Scientist: The target is a phage integrase from Enterobacterales, possibly just one domain of it: MKLSHADMRWNELMDEYFFCRSVRVATEWSYLKVLNGFRKFVGETLLPEDIRQQHVREWKREVLKKQNRSTHTWNNKVRHMRAIFNFACSSTLLNLSENPFDGMSDRKRNVRKH

The starting nanobody, numbered sequentially along its chain, is: QVQLVESGGGLVQAGGSLRLSCAASGATSGLYLMTWFRQAPGKEREFVAAVFWSSGRATYLPSVKGRFTISRDNAKNTVYLQMSSLKPEDTAVYYCGGLDLDLDDEDDGPDYWGQGTQVTVSS

Here is the predicted structure of the unmutated complex.
Amino acid sequence: MKLSHADMRWNELMDEYFFCRSVRVATEWSYLKVLNGFRKFVGETLLPEDIRQQHVREWKREVLKKQNRSTHTWNNKVRHMRAIFNFACSSTLLNLSENPFDGMSDRKRNVRKH
Amino acid sequence: QVQLVESGGGLVQAGGSLRLSCAASGATSGLYLMTWFRQAPGKEREFVAAVFWSSGRATYLPSVKGRFTISRDNAKNTVYLQMSSLKPEDTAVYYCGGLDLDLDDEDDGPDYWGQGTQVTVSS
């Protein structure tokens, strides 16, 4: 019967995002997987409202360097997480002034020379 | 690996009731969200209901809301769909689906599917 405060807050974010947006087989389910992957990476004691850009940069290194995933995979994870944290900020579910996933996409495959 | 087995389908008159069961077995510790989908002949598979494994919170396709109830029994690793006030348009193969949060992939939709159970509602 005991959930940690952090566990309760992450579960609340997952549940509220799912229920406050339309459920669709193709999109909403992968969002839960991506969110849970980040939750596991940052550890069970960190609250979702404590997430800052440094945590996201550390996760980027984990995904791209340690897990050797593609830039496409990383950009997709960021897209999912930005949507979830935009929801959390706009609904005031989390006490965050800024979305920590803003500007975190990897643009290497985009041509910067033009 | 997780196996999902549906049961409880059958032929029923309009206005009648059925209860579908979906028993989960195998490495079930990562199951987070359990669902029912349905597919009528010539149509795409359609979401019907989902239940969160831990909280029991549920959501429904609008056309079945108030008529169908999804629930779970964590001790038996089983999800139920209680269907009442059945209509001919509810006729379909009903599939159980499961989302496993321990799988680190980018696939959309359930990670596991059952083989389906036929529900036929006659007028």
């Amino acid at each position: 019967m005991k959930l940690s405060h952090a566990d309760m807050r992450w579960n609340e974010l997952m549940d509220e995002y799912f229920f406050c947006r339309s459920v669709r087989v193709a999109t909403e389910w992968s969002y839960l997987k991506v969110l849970n992957g980040f939750r596991k990476f940052v550890g069970e004691t960190l609250l979702p409202e404590d997430i800052r850009q440094q945590h996201v940069r550390e996760w980027k290194r984990e995904v791209l360097k340690k897990q050797n995933r593609s830039t496409h995979t990383w950009n997709n994870k960021v897209r999912h997480m930005r949507a979830i944290f935009n929801f959390a900020c706009s609904s005031t579910l989390l006490n965050l002034s800024e979305n920590p996933f803003d500007g975190m996409s990897d643009r290497k495959r985009n041509v910067r020379k033009h | 690996q997780v196996q999902l087995v549906e049961s409880g389908g059958g032929l029923v008159q309009a206005g009648g009731s059925l209860r579908l069961s979906c028993a989960a077995s195998g490495a079930t510790s990562g199951l987070y969200l359990m669902t029912w989908f349905r597919q009528a002949p010539g149509k795409e598979r359609e979401f019907v209901a989902a239940v969160f494994w831990s909280s029991g919170r549920a959501t429904y396709l609008p056309s079945v809301k108030g008529r169908f109830t999804i629930s779970r029994d964590n001790a038996k690793n089983t999800v139920y769909l209680q269907m009442s006030s059945l209509k001919p348009e509810d006729t379909a193969v009903y599939y159980c689906g499961g989302l496993d949060l321990d799988l680190d992939d980018e696939d959309d939709g359930p990670d596991y599917w059952g083989q389906g159970t036929q529900v036929t509602v006659s007028s």

Colleague: Each effect comes from a model's assessment of the interface, so structures and outcomes alike are computed, not measured.

Scientist: The first trial changes the binder's Ser54 to Asn, in CDR2. What happens?

Colleague: Predicted affinity is about the same. Neither side chain keeps hold of the target, and the loss of a salt bridge between binder Asp102 and target Lys40 makes little difference. The starting design remains the running best.

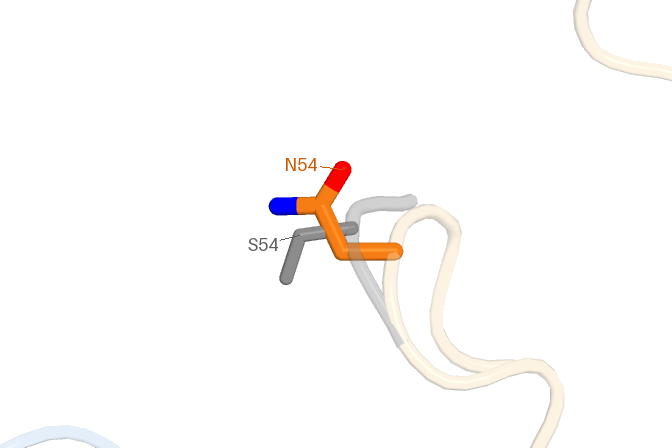
Ser54 to Asn, with no target residue near enough to draw; close-ups show the old side chain in gray, the new in orange and target residues in blue. These views use one predicted model apiece and draw its polar contacts as dashes; the discussion ignores those that don't recur across predictions.

Scientist: What about Asp107 to Ala, in CDR3?

Colleague: It is predicted to be tolerated, with no real gain, so it is not kept. Asp only grazes target Ser30 and Lys33, and Ala grazes those and Trp29. Elsewhere, binder Ser55 gains a hydrogen bond to target Asp15, and binder Leu101 meets target Met14.

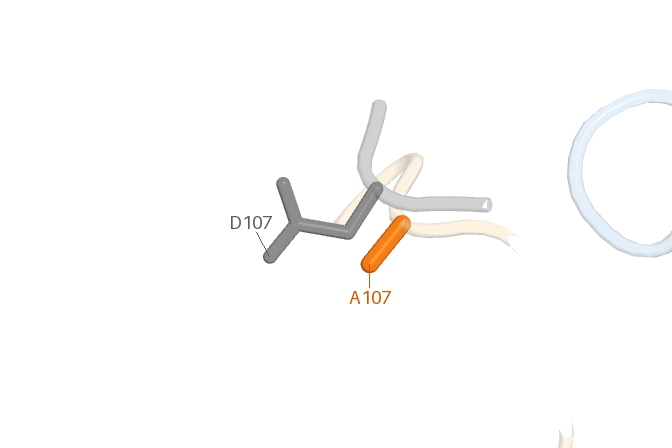
Asp107 to Ala, with no target residue close enough to show.

Scientist: And Leu101 to Phe, also in CDR3?

Colleague: The calculation is indifferent, and Leu stays. Leu lies against target Leu32, Lys33 and Asn36. Phe keeps the backbone hydrogen bond to Asn36 but rests against target Arg39 as the pose shifts. Gains and losses elsewhere seem to cancel: binder Ser55 bonds to target Asp15, for instance, while binder Tyr32 lets go of it.

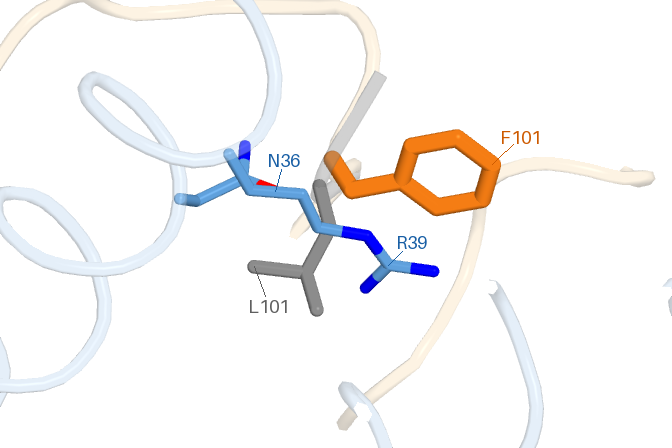
Leu101 to Phe beside target Asn36 and Arg39, with the old binder laid onto the new pose.

Scientist: The next trial combines Tyr32 to Ile in CDR1 with Leu99 to Phe and Leu103 to Val in CDR3. How does it fare?

Colleague: Predicted affinity rises sharply, making this the running best. Binder Tyr32 touches target Met14 and Leu32 and hydrogen-bonds to Asp15, whereas Ile, in a shifted pose, meets Leu3 and Asn11. Phe99 covers target Trp29, Leu32 and Lys33, as Leu does, and also reaches Asn36. Leu103 merely brushes target Lys33, while Val103 makes a backbone hydrogen bond to Asn36.

Scientist: Can the effect be assigned to one mutation?

Colleague: No, since they come together and the whole binder resettles. Its Ala50, Phe52 and Trp53 gain contact with target Phe18, Met14 and Met1 respectively, while its Leu101 side chain leaves its earlier partners. A broader nonpolar fit is a plausible reason.

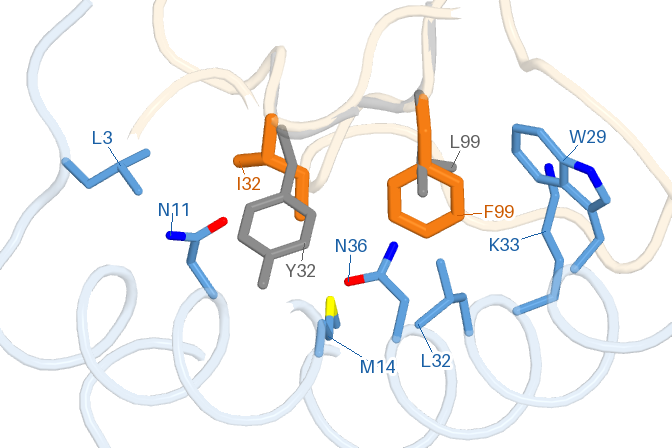
Leu99 to Phe and Tyr32 to Ile among target Leu3, Asn11, Met14, Trp29, Leu32, Lys33 and Asn36, with the old binder laid onto the new pose.

Scientist: On that design, what does Arg57 to Lys do in CDR2?

Colleague: It is strongly disfavored by the calculation, so Arg stays. Arg forms salt bridges with target Asp15 and Glu16 and leans on Phe19. With Lys, the model cannot place the binder reliably. Charge alone seems insufficient: Arg's broad, flat guanidinium can span neighboring carboxylates and lie against a ring.

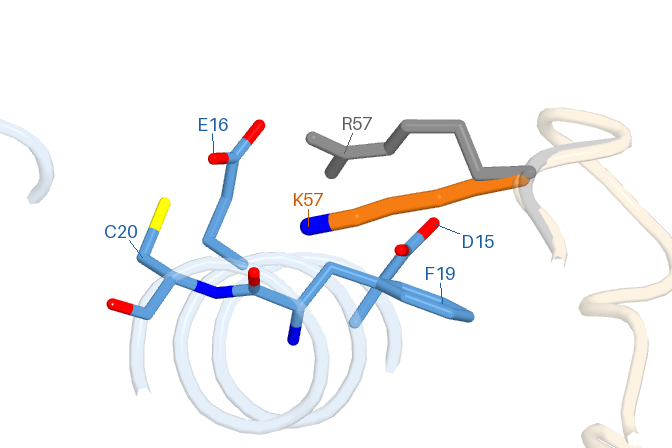
Arg57 to Lys near target Asp15, Glu16 and Phe19, with the variant laid onto the earlier design's pose.

Scientist: What if Ser54 to Asn is tried again, on the running best?

Colleague: This time predicted affinity falls steeply, and Ser is retained. Ser54 now hydrogen-bonds to target Asn11, and the Asn variant yields no trustworthy pose. A position that was free in the starting design has joined the interface, where the longer amide probably does not fit.

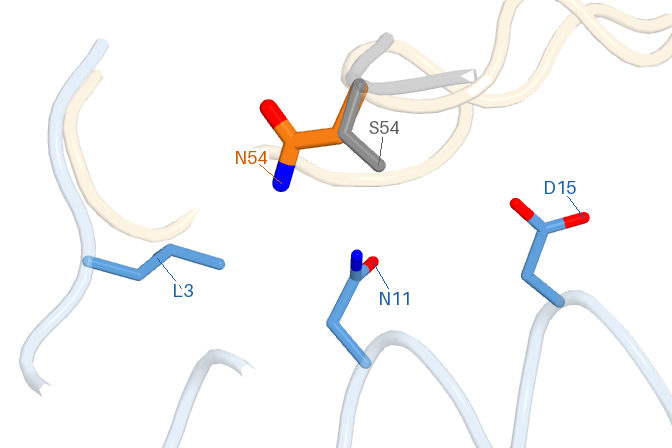
Ser54 to Asn near target Leu3, Asn11 and Asp15, with the variant laid onto the earlier design's pose.

Scientist: How about Asp100 to Ser, in CDR3?

Colleague: That is predicted to be advantageous and becomes the running best. Both residues only skim target Asn36, so the contacts do not explain it. Removing an unpaired charge from a very acidic loop may help.

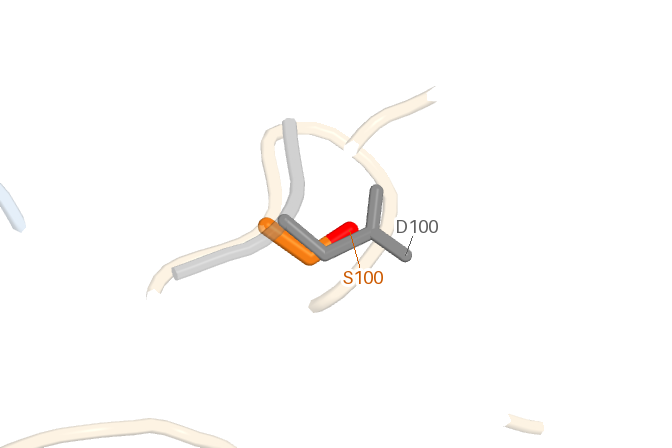
Asp100 to Ser, with no target residue within drawing range.

Scientist: And Asp105 to Ser, further along that loop?

Colleague: Predicted affinity rises, and this mutation is carried forward too. Asp forms a salt bridge with target Lys33, which Ser hardly reaches, so the gain comes despite a lost interaction. Binder Asp111 also pairs with that lysine, and a second acid may add more repulsion and desolvation cost than attraction.

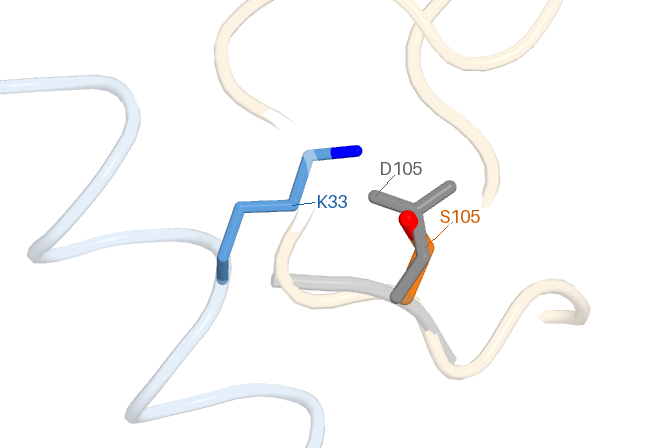
Asp105 to Ser beside target Lys33.

Scientist: What does Asp107 to Ala do in this background?

Colleague: Predicted affinity again holds level, and Asp stays. The position now hydrogen-bonds to target Lys33 through the backbone, which Ala does equally well. Removing an acid from this loop is therefore not always a gain.

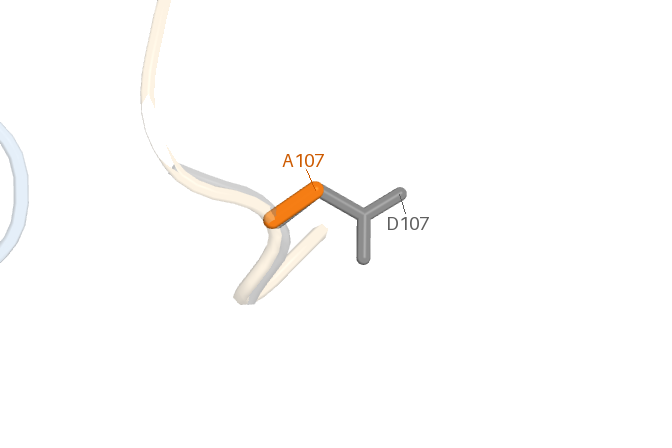
Asp107 to Ala, with no target residue near enough to appear.

Scientist: Next is Pro110 to Val, in CDR3. What is the effect?

Colleague: It is predicted to be damaging and is dropped. Both side chains sit against target Trp29, but with Val, binder Asp107 and Gly109 lose their backbone hydrogen bonds to target Lys33, and binder Phe99 leaves Asn36. Proline's rigid ring probably holds the loop in shape for those contacts.

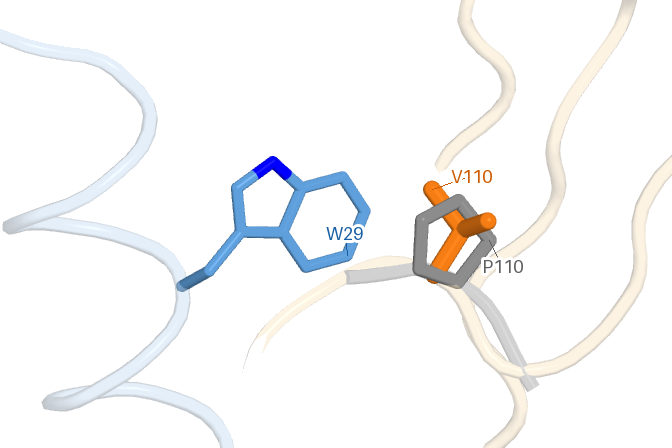
Pro110 to Val beside target Trp29.

Scientist: What about Leu31 to Glu, in CDR1?

Colleague: The calculation disfavors it heavily, so Leu remains. Leu rests against target Met1, whereas Glu finds no lasting partner and the pose moves. Binder Ile32, Thr35 and Phe52 lose target Asn11, Trp29 and Met14 respectively, although binder Leu101 picks up Trp29, Leu32 and Lys33. A carboxylate is likely a poor match for the nonpolar methionine side chain.

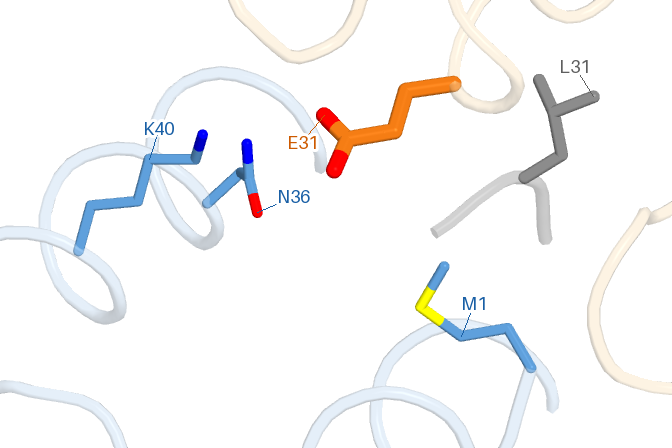
Leu31 to Glu, with target Met1, Asn36 and Lys40.

Scientist: Returning to CDR3, how does Ser105 to Tyr fare?

Colleague: Predicted affinity falls a long way, and Ser stays. Where Ser just brushes target Lys33, Tyr makes a backbone hydrogen bond to it, and binder Leu101 gains one to Lys40. However, binder Ile32 and Ser54 both lose target Asn11, and Phe99 loses Asn36. With Ser ahead of both Asp and Tyr, this position seems to suit something small and neutral.

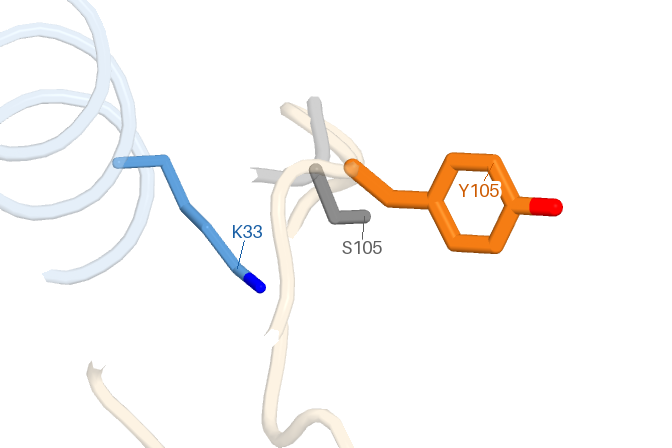
Ser105 to Tyr beside target Lys33.

Scientist: And the binder's Ser29 to Tyr, in CDR1?

Colleague: It is predicted to be neutral and is not adopted. Ser sits at the fringe of target Met1, Lys2 and Leu3. Tyr lies against Lys2 and Leu3 and hydrogen-bonds to Asp7 and the backbone of Ser4. The added contacts bring no clear benefit, perhaps because this end of the target is flexible.

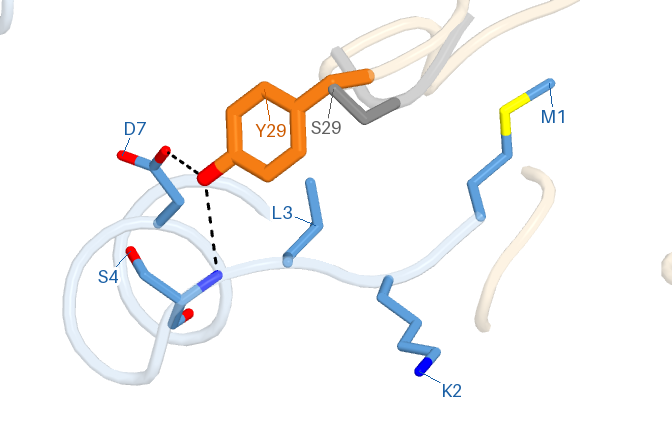
Ser29 to Tyr near target Met1, Lys2, Leu3, Ser4 and Asp7.

Scientist: What happens with Asp111 to Phe, in CDR3?

Colleague: It is predicted to be severely damaging, so Asp is kept. Asp forms a salt bridge with target Lys33, and the Phe variant has no dependable pose. Unlike the acid at 105, this one appears to be needed, though the bulk of Phe could also be to blame.

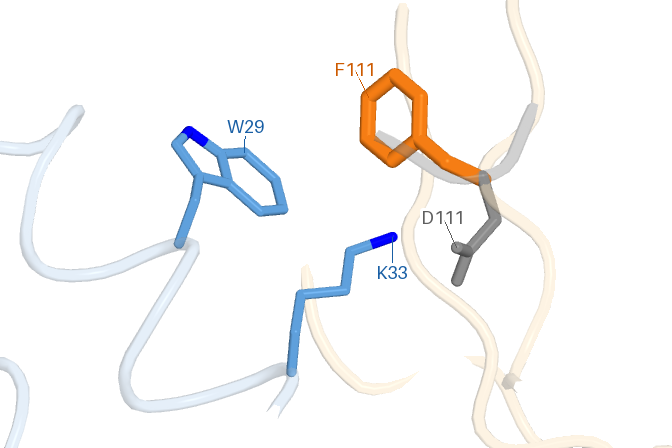
Asp111 to Phe near target Trp29 and Lys33, with the variant laid onto the earlier design's pose.

Scientist: What about Ile32 to Tyr, Phe99 to Leu and Val103 to Ser together?

Colleague: Predicted affinity falls markedly, and the running best stands. Binder position 32 trades target Leu3 and Asn11 for Met14. Leu99 keeps target Trp29 but not Leu32, Lys33 or Asn36, and Ser103 lacks Val's backbone bond to Asn36. Binder Ser54 also loses target Asn11, and a new salt bridge from binder Asp104 to target Lys40 does not compensate. This supports the earlier trio as a set, without isolating any member.

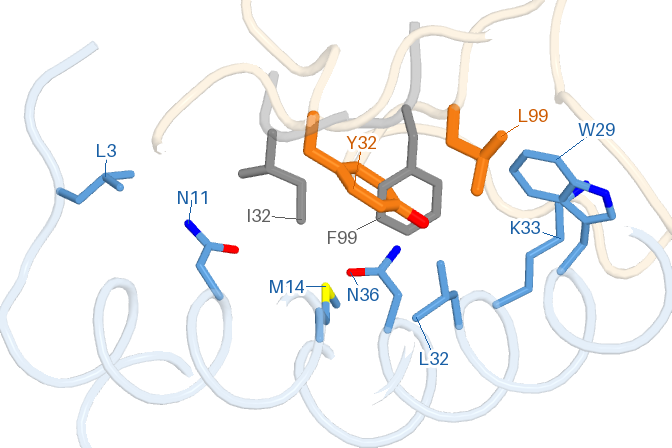
Phe99 to Leu and Ile32 to Tyr among target Leu3, Asn11, Met14, Trp29, Leu32, Lys33 and Asn36.

Scientist: And Asp108 to Glu, in CDR3?

Colleague: The calculation shows little change, and Asp stays. Asp is only loosely near target Ala26 and Trp29, and Glu makes no consistent contact, so there seems to be little at stake.

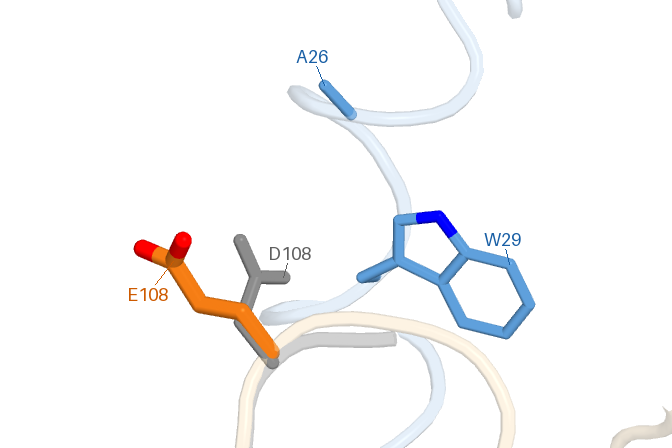
Asp108 to Glu near target Ala26 and Trp29.

Scientist: Which design comes out best overall?

Colleague: The one carrying Tyr32 to Ile, Leu99 to Phe, Asp100 to Ser, Leu103 to Val and Asp105 to Ser. Its predicted affinity is far above the starting design's, and its interface is modelled with confidence. Its sequence is: QVQLVESGGGLVQAGGSLRLSCAASGATSGLILMTWFRQAPGKEREFVAAVFWSSGRATYLPSVKGRFTISRDNAKNTVYLQMSSLKPEDTAVYYCGGFSLDVDSEDDGPDYWGQGTQVTVSS

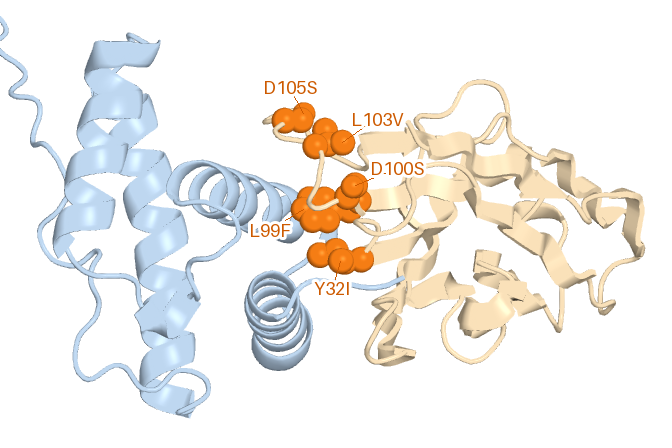
The whole final complex, with the target in pale blue, the binder in pale orange and side chains that differ from the start as orange spheres.

Scientist: So what does this target want from a binder?

Colleague: The predictions favor nonpolar coverage of its helical face. Binder Phe99, Leu33 and Pro110 gather around target Trp29, with the proline probably also shaping CDR3, and binder Phe52 covers target Met14, Phe18 and Phe19. Toward the target's N-terminus, they favor nonpolar Leu31 against Met1, and Ile32 as part of a set with Phe99 and Val103.

The favored polar contacts are specific: binder Arg57 with target Asp15 and Glu16, a small Ser54 with target Asn11, and an acidic Asp111 with target Lys33. Small, neutral Ser is preferred to Asp at binder positions 100 and 105, while the changes tried at 29, 107 and 108 matter little.

In this pose, the predictions argue against Lys at binder position 57, Asn at 54, an acid at 31, an aromatic ring at 105 or 111, and Val in place of Pro110. They give no reason to assume that an extra hydrogen bond or salt bridge helps, particularly when it unsettles contacts elsewhere.